# Substitutions in a minibinder against a cyanobacterial DUF3124 protein

A tyrosine stands out at this site, the lone aromatic ring in a stretch of mostly small and aliphatic residues. The target is a DUF3124 domain-containing protein from Cyanophyceae, and the binder is a 68-residue minibinder.

Target sequence: MRLGGLIAVGLMAACAPSPPRSTAPNPMPTTGVPLGLAVNPNVTEIAPDQLPPVAQGQVVYVPVYSEIYDFGPSRPFQLTATLSLRNTDPVHPIFVEAVDYYDSSGTLVTAYLSQPLKLGPLASTAVVVESGNTFGGSGANFLVTWRAATSVSDPVIEAVMISTASQQGVSFLSLGRVIEER

Starting binder: GEIYVLVNPFKSTDIEEIRRYLEENREEIKAEARKNVGNDNVKIYMEIERDENGKFQIVIIVVDLDSQ

Predicted starting complex, target first:
């Protein structure tokens, strides 16, 4: 110690909460912004402490296929997957608390929401896993967690896979399965 | 609008540590992102992503509202 000023501590610049960052492109190709979040007033982020108590809610499992096989495992057919989250209630909002993407080993790859989303009545959003993202393979999934402040009609939570190959046009639907009622 | 993707350098194998860091530093991360892209008229979204080494990191997605 010396002179009072233990302000010495102030030189700690240590806790710079935003250390210098690279301007390089995102090294991981899995980034997706929920559709409409920038412009749709019925698709908005809220703080976690603004979530209502759970009157109704679910955890929903959605199988996802980033690739499939047509003649054997040596030539996988790449797919783009779109997770659709739709509030089917015409009166009440729902609150999406988590959209988490897991690979075929059950390892978390991406937590898409850093804050909950409020979906107004009949509003919808989507998250895209782009073609060429091989982390998920043919055995990936989303887990979606949502709640509502009152009894609502169940949301539609499902994924659409589409091939980007021009002439053969492969597309199919993967339905969400409720694995937990809250 | 134009989209910029930035990565915060803080990484951890413990996702709860990343979540806590994000919540404690959210506004500062956003301010740095605006400074980095040189535009304050943006929407900023963040997600947590596992990198190729198994560590979690914060990905910052900046949507430029001026270039519509």
């Amino acid at each position: 110690m010396r002179l009072g000023g233990l302000i010495a501590v102030g030189l700690m610049a240590a806790c710079a909460p935003s250390p210098p960052r690279s301007t390089a492109p995102n090294p991981m190709p899995t980034t997706g912004v929920p559709l409409g979040l920038a412009v749709n007033p019925n698709v908005t982020e809220i703080a976690p402490d603004q979530l209502p108590p759970v009157a109704q809610g679910q955890v929903v499992y959605v199988p996802v296929y980033s690739e499939i096989y047509d003649f054997g495992p040596s030539r996988p057919f790449q797919l783009t997957a779109t997770l659709s989250l739709r509030n089917t209630d015409p009166v009440h909002p729902i609150f999406v608390e988590a959209v988490d993407y897991y690979d075929s080993s059950g390892t978390l790859v991406t937590a898409y929401l850093s804050q909950p989303l409020k979906l107004g009545p009949l509003a919808s959003t989507a998250v895209v896993v782009e073609s060429g993202n091989t982390f998920g393979g043919s055995g990936a999934n989303f887990l979606v967690t949502w709640r509502a402040a009152t009894s609502v009609s169940d949301p539609v939570i499902e994924a659409v896979m589409i091939s980007t190959a021009s002439q053969q046009g492969v597309s199919f639907l993967s339905l969400g399965r409720v694995i937990e009622e809250r | 609008g134009e989209i910029y993707v930035l990565v915060n350098p803080f990484k951890s194998t413990d996702i709860e540590e990343i979540r806590r860091y994000l919540e404690e530093n959210r506004e500062e991360i956003k301010a740095e992102a605006r400074k980095n892209v040189g535009n304050d008229n943006v929407k900023i979204y963040m997600e947590i992503e596992r990198d190729e080494n198994g560590k979690f990191q914060i990905v910052i997605i900046v949507v430029d509202l001026d270039s519509q």

Every structure here is a prediction, and every effect on binding is judged from those computed complexes, not measured.

That tyrosine is target Tyr112, and the binder's second strand runs alongside it. Binder Met46, Ile48 and Arg50 make backbone hydrogen bonds with target Ser114, Ala111 and Val109, respectively. Binder Tyr45 rests on target Val33, Leu37, Ala38 and Glu45, while Leu22 and Arg26 reach from the binder's helix to target Ser114.

Each round makes substitutions in the baseline, meaning the best binder so far, and is compared with it.

## Round 1: p.Lys43Ile

Consider p.Lys43Ile: the predicted affinity is raised. Lysine on the binder's second strand only grazes target Ala38, whereas isoleucine packs against it. A branched hydrocarbon plausibly suits that methyl group better than a flexible, charged chain does. The pose also shifts, with binder Tyr45 gaining contact with target Pro34 and trading a hydrogen bond to the Ala38 backbone for one to the Tyr112 backbone. This variant becomes the baseline.

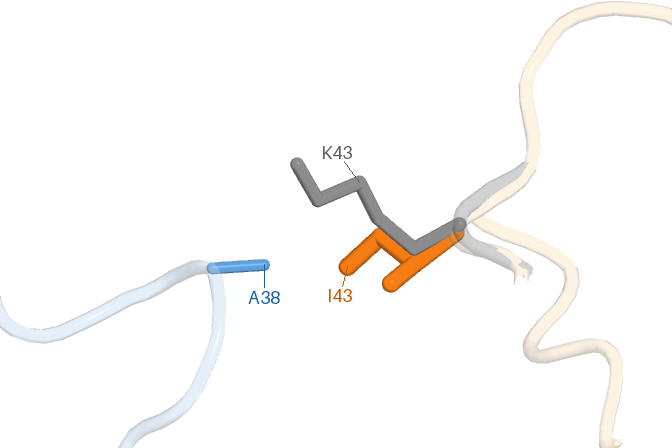
p.Lys43Ile beside target Ala38, with the old side chain gray, the new one orange and target residues blue. These views use one predicted model apiece and draw its polar contacts as dashes; a bond that most other predictions lack is treated as absent in the text.

## Round 2: p.Lys35Arg

p.Lys35Arg leaves an equally good binder in the prediction. The helix lysine has no lasting target contact, and arginine merely brushes target Leu11 in a shifted pose. The charge is conserved and leucine offers it no partner, so little change is understandable. Lys35 stays.

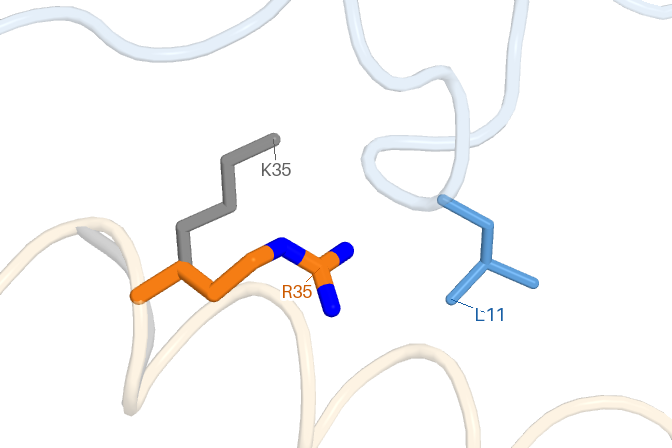
p.Lys35Arg with target Leu11.

## Round 3: p.Ile3Gln

The computed affinity of the p.Ile3Gln variant comes out even with the baseline. Neither side chain at this first-strand position holds a target contact. The pose moves and the backbone of binder Val5 gains a hydrogen bond to target Ser18, without evident benefit. Ile3 is retained.

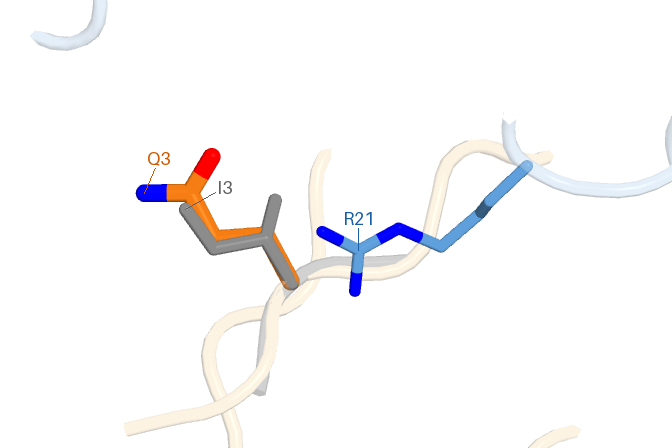
p.Ile3Gln with target Arg21.

## Round 4: p.Glu47Pro

With p.Glu47Pro, the modelled interaction is essentially unaffected. Glutamate on the second strand lies against target Thr110 and Tyr112, while proline touches only Tyr112. The pose shifts, and the neighboring binder Met46 loses its backbone hydrogen bond to target Ser114. Proline is usually awkward in a strand, so this tolerance is not well explained by the contacts. The baseline stands.

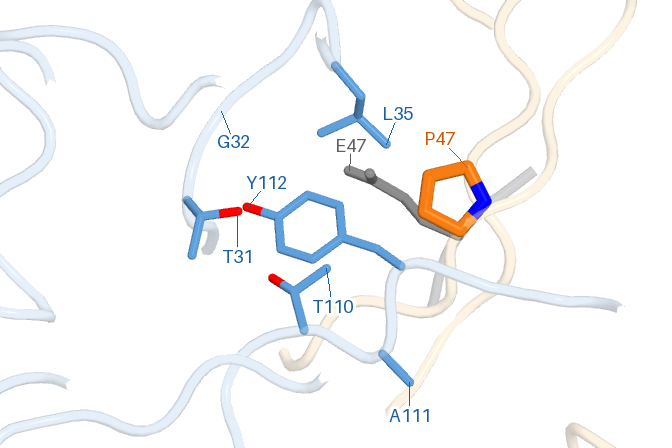
p.Glu47Pro with target residues including Thr110, Ala111 and Tyr112.

## Round 5: p.Asn8Ser

Per the model, binding after p.Asn8Ser moves neither up nor down. One small, neutral, polar loop residue replaces another, and neither engages the target. In the shifted pose, binder Tyr45 packs against target Gly32 and hydrogen-bonds to its backbone. The serine is not kept.

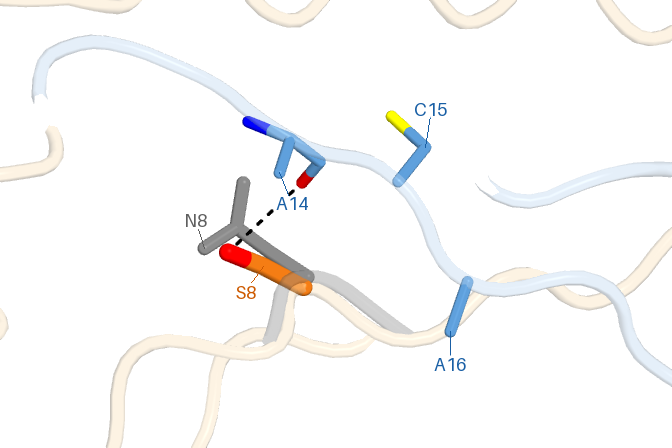
p.Asn8Ser with target Ala14, Cys15 and Ala16.

## Round 6: p.Arg19Phe and p.Ala33Met

For p.Arg19Phe with p.Ala33Met, the computed outcome is flat. Both sit on the binder's helix. Arg19 skims target Asp100 and Ala111, whereas phenylalanine rests on Ser114. Methionine reaches target Cys15, where alanine has no steady partner. As the pose moves, binder Ile3 meets target Thr30 and binder Tyr45 meets target Glu45. The added hydrophobic bulk brings no net gain, and neither substitution is carried forward.

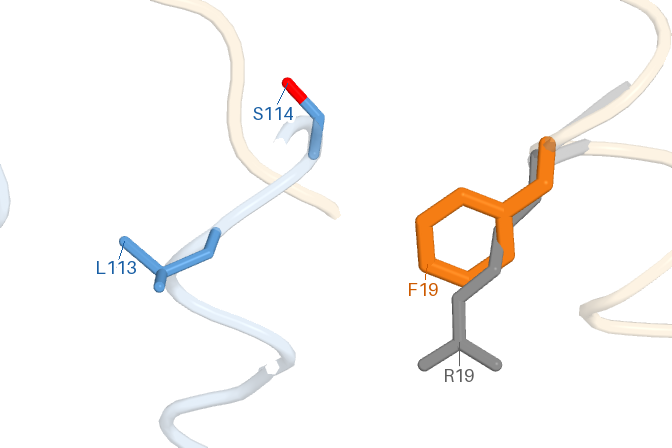
p.Arg19Phe with target Leu113 and Ser114.

## Round 7: p.Tyr45Trp

Take p.Tyr45Trp: predicted affinity is neither raised nor lowered. Tryptophan keeps the tyrosine's packing on target Val33, Pro34 and Leu37 and a hydrogen bond to the Tyr112 backbone. In a shifted pose it also reaches target Glu45, Leu113 and Leu117 and bonds to the Gly32 backbone. This largely nonpolar patch appears to accept either aromatic, and a longer contact list need not mean an improvement. Tyr45 remains.

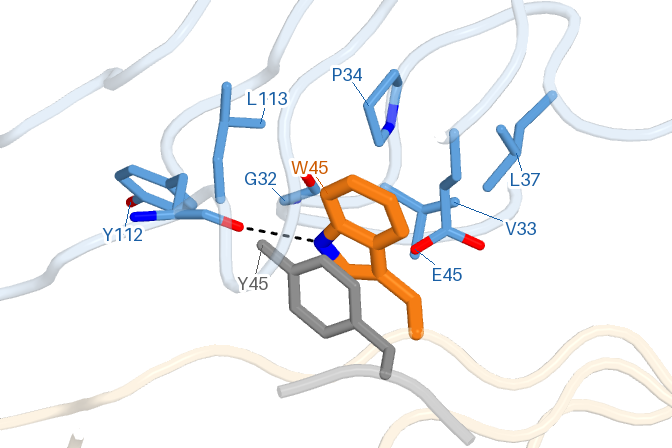
p.Tyr45Trp among target residues including Val33, Pro34, Leu37 and Tyr112.

## Round 8: p.Val5Phe

p.Val5Phe leaves the binder about as strong as the baseline in the model. Valine on the first strand just reaches target Thr31, and phenylalanine finds no stable contact once the pose shifts. There seems to be little to lose and no pocket for the ring, so valine stays.

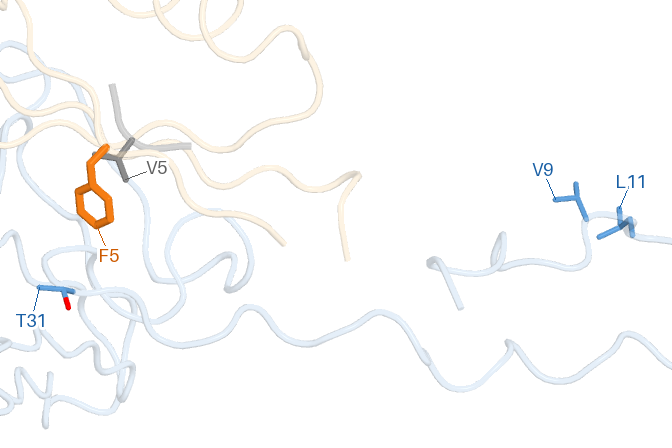
p.Val5Phe with target Val9, Leu11 and Thr31.

## Round 9: p.Leu22His

The predicted affinity of the p.Leu22His variant comes out far behind. Both residues pack against target Ser114, but the pose shifts and binder Arg26, a helical turn away, loses its hydrogen bond to that serine's side chain. A flat, polar imidazole may fit poorly where leucine sits, although the contacts alone hardly account for so large a drop. Leu22 is kept.

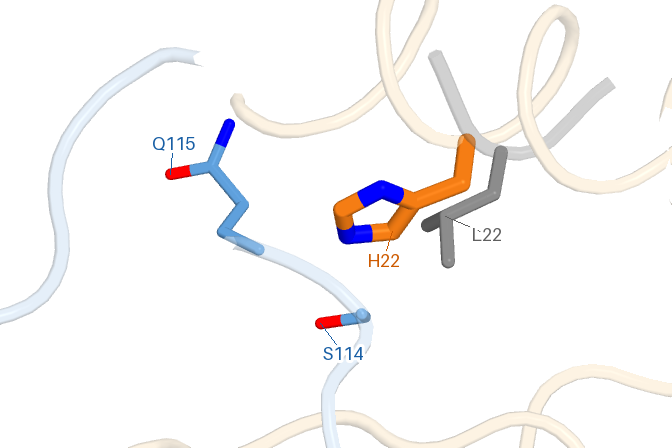
p.Leu22His with target Ser114 and Gln115.

## Round 10: p.Ile48Trp and p.Val63Phe

With p.Ile48Trp and p.Val63Phe together, the predicted interaction suffers severely. In the baseline, Ile48 pairs backbone to backbone with target Ala111, while Val63 on the third strand makes no steady target contact. The variant cannot be placed reliably on the target, so there are no new contacts to read. The large rings may disturb the binder's sheet or its pairing with the target, but neither can be blamed individually. Both are discarded.

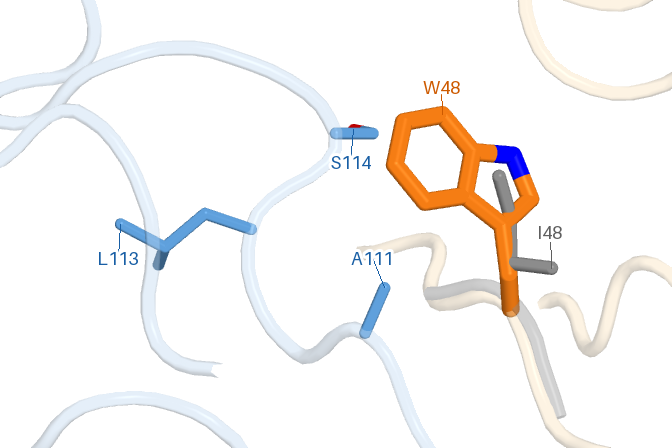
p.Ile48Trp laid onto the earlier design's pose, with target Ala111, Leu113 and Ser114.

## Round 11: p.Glu28Thr

Modelled binding after p.Glu28Thr holds level. In these poses, neither residue at this helix position engages the target, which probably explains why the charge can go. The binder shifts, bringing its Ile3 against target Thr30 and its Tyr45 into packing and hydrogen bonding with target Gly32. Glu28 stays.

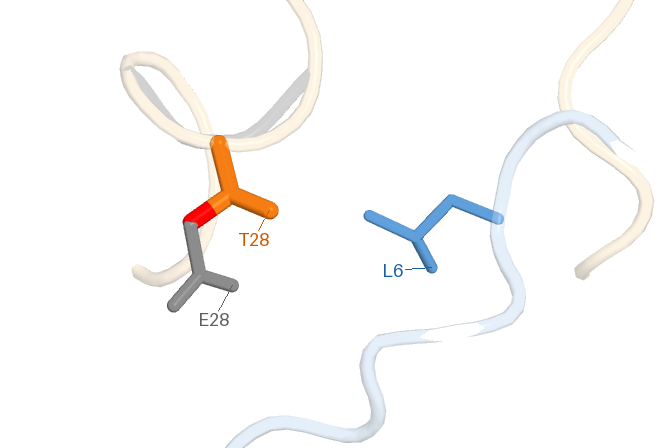
p.Glu28Thr with target Leu6.

## Round 12: p.Gln68Ala

Computing p.Gln68Ala against the baseline gives a flat outcome for binding. The binder's last residue stays clear of the target in both forms, although the pose moves. Trimming it apparently removes nothing the interface uses, and the baseline is unchanged.

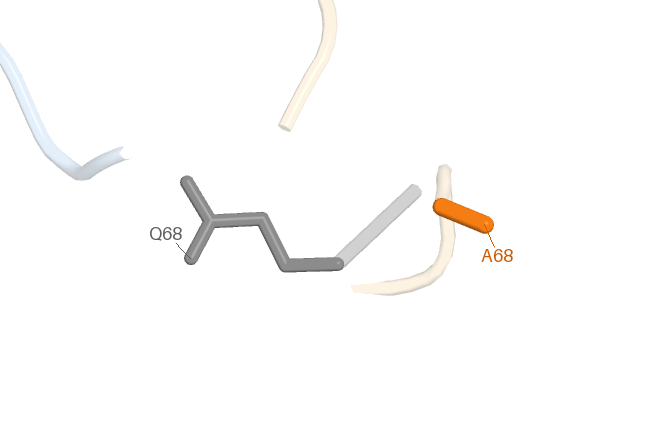
p.Gln68Ala, with no target residue near enough to be drawn.

## Round 13: p.Glu47Met

Now consider p.Glu47Met, for which predicted affinity rises. Methionine keeps the glutamate's contacts with target Thr110 and Tyr112 and, in a shifted pose, extends to Thr30 and Gly32. None of these offers a positive charge to a carboxylate, whereas a flexible thioether can lie along a ring and threonine methyl groups. Since the shorter proline gives no gain, reach probably matters as well as nonpolar character. Met47 joins Ile43 in the baseline.

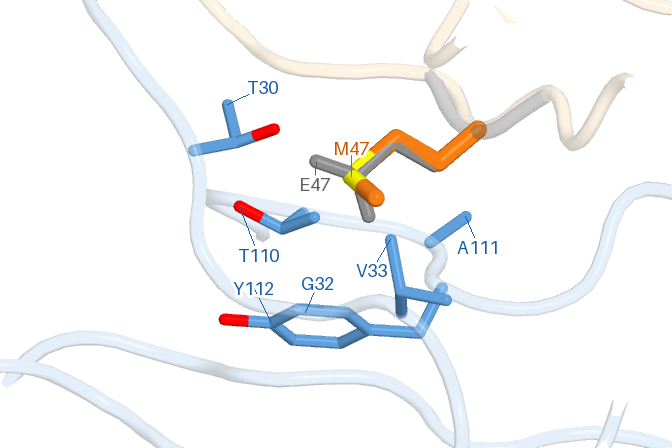
p.Glu47Met with target residues including Thr30, Gly32, Thr110 and Tyr112.

## Round 14: p.Lys35Arg

Applied to the new baseline, p.Lys35Arg leaves predicted binding just as good. This time neither lysine nor arginine keeps a target contact. The agreement with round 2 suggests that the choice between these cations matters little, and Lys35 remains.

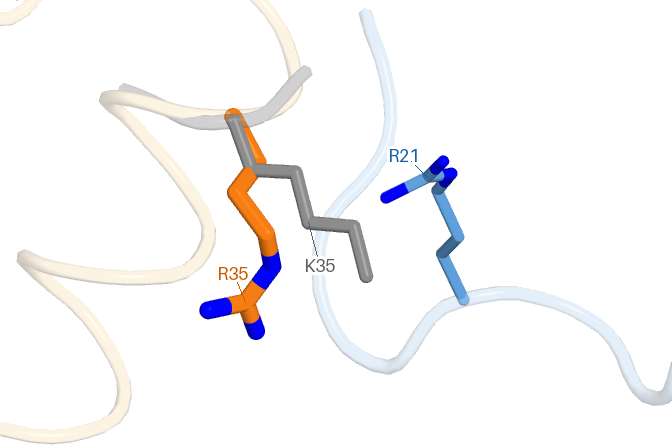
p.Lys35Arg with target Arg21.

## Round 15: p.Arg19Tyr and p.Met46Tyr

The computed affinity of the variant with p.Arg19Tyr and p.Met46Tyr comes out even. Arg19 grazes target Ala111, and tyrosine adds only glancing contact with Leu113 and Ser114. Position 46 keeps its hydrogen bond to target Ser114, a backbone interaction that either residue can supply.

The pose shifts, and binder Leu22 and Arg26 lose their hold on target Ser114. Meanwhile binder Ile3 and Glu49 gain packing on target Thr30 and Thr110, respectively, which may compensate. Neither tyrosine is adopted.

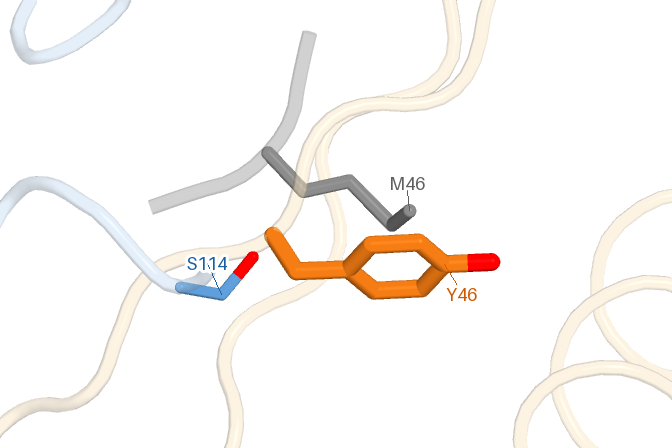
p.Met46Tyr with target Ser114.

## Round 16: p.Asn8Asp and p.Leu65Phe

With p.Asn8Asp and p.Leu65Phe, the modelled interaction benefits. Both are loop positions with no steady target contact beforehand, and Phe65 still has none. Asp8, however, forms a salt bridge with target Arg2 and packs against target Leu6. In the shifted pose, binder Val5 pairs its backbone with target Gly10, and binder Glu49 rests on target Thr110.

Charge pairing is an attractive explanation, consistent with neutral serine doing nothing at position 8. Still, neither substitution is tested alone, so the credit belongs to the pair. Both enter the baseline.

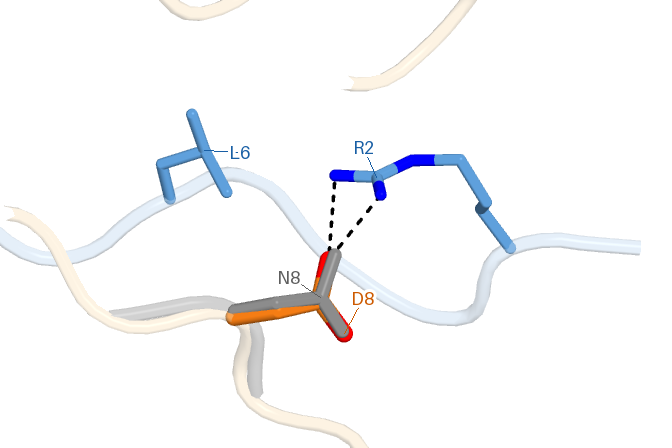
p.Asn8Asp with target Arg2 and Leu6.

## Round 17: p.Arg26His

Per the model, binding after p.Arg26His moves downward. Arginine hydrogen-bonds to both the backbone and side chain of target Ser114 and packs against Gln115. Histidine keeps only the Gln115 contact, and binder Glu49 also lets go of target Thr110. The shorter side chain probably cannot bridge the distance from the helix to the serine. Arg26 stays.

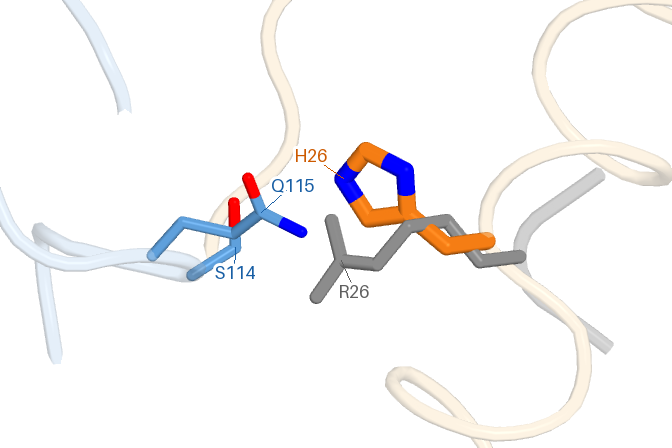
p.Arg26His with target Ser114 and Gln115.

## Round 18: p.Tyr21Pro and p.Glu32Asp

For p.Tyr21Pro with p.Glu32Asp, the computed outcome is negative for binding. In the baseline helix, Tyr21 packs against target Arg2. Glu32 forms a salt bridge with that arginine, packs on target Gly5 and Leu6, and hydrogen-bonds to the Leu6 backbone. Neither replacement holds a target contact.

As the pose shifts, binder Val5, Tyr45 and Met47 lose contact with target Gly10, Val33 and Gly32, respectively. New contacts from binder Leu6 to target Thr23, and from binder Glu49 to target Thr31 and Thr110, do not offset this. Proline may distort the helix and aspartate may be too short, but their effects cannot be separated. Both are dropped.

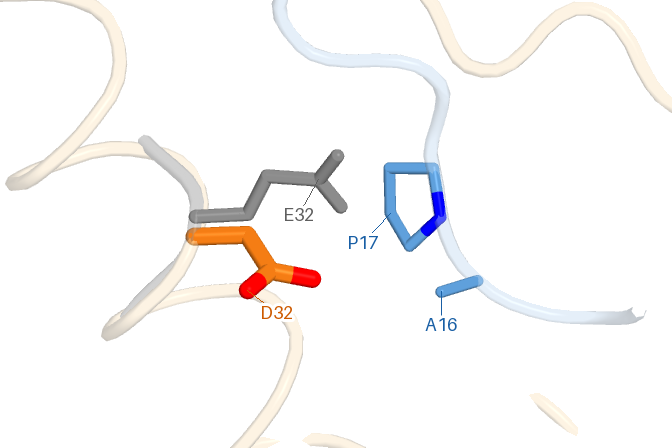
p.Glu32Asp with target Ala16 and Pro17.

## The resulting design

The best design comes from round 16 and carries p.Asn8Asp, p.Lys43Ile, p.Glu47Met and p.Leu65Phe. It is predicted to bind far better than the starting design, with a confidently modelled interface.

Final binder: GEIYVLVDPFKSTDIEEIRRYLEENREEIKAEARKNVGNDNVIIYMMIERDENGKFQIVIIVVDFDSQ

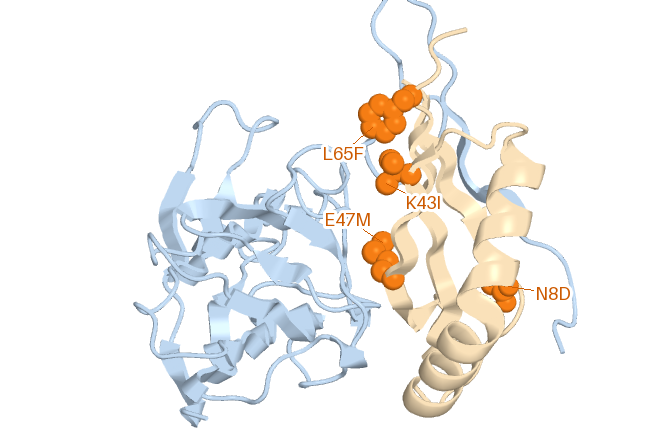
The whole final complex, with the target pale blue, the binder pale orange and the side chains that differ from the start as orange spheres.

## What this target wants from a binder

The predictions favor backbone pairing along two target segments. Binder positions 46, 48 and 50 follow the stretch from target Val109 to Ser114, while binder Val5 and Val7 pair with target Ile7, Val9 and Gly10.

On the binder's second strand, they favor isoleucine at 43 against target Ala38, tyrosine or tryptophan at 45 over target Val33, Pro34 and Leu37, and a long nonpolar methionine at 47 beside target Tyr112. Near target Ser114, the helix does better with leucine at 22 and a long hydrogen-bond donor, arginine, at 26.

Around target Arg2, the preferred model places acidic binder residues Asp8, Glu28 and Glu32, with Tyr21 packing alongside. The evidence for Asp8, Tyr21 and Glu32 comes from paired substitutions, and Glu28 is tested only before its salt bridge appears.

The predictions argue against histidine at 22 or 26, large aromatics at 48 and 63 together, and proline at 21 combined with aspartate at 32. The substitutions tried at 3, 35 and 68, which have little or no target contact, leave predicted binding about where it is.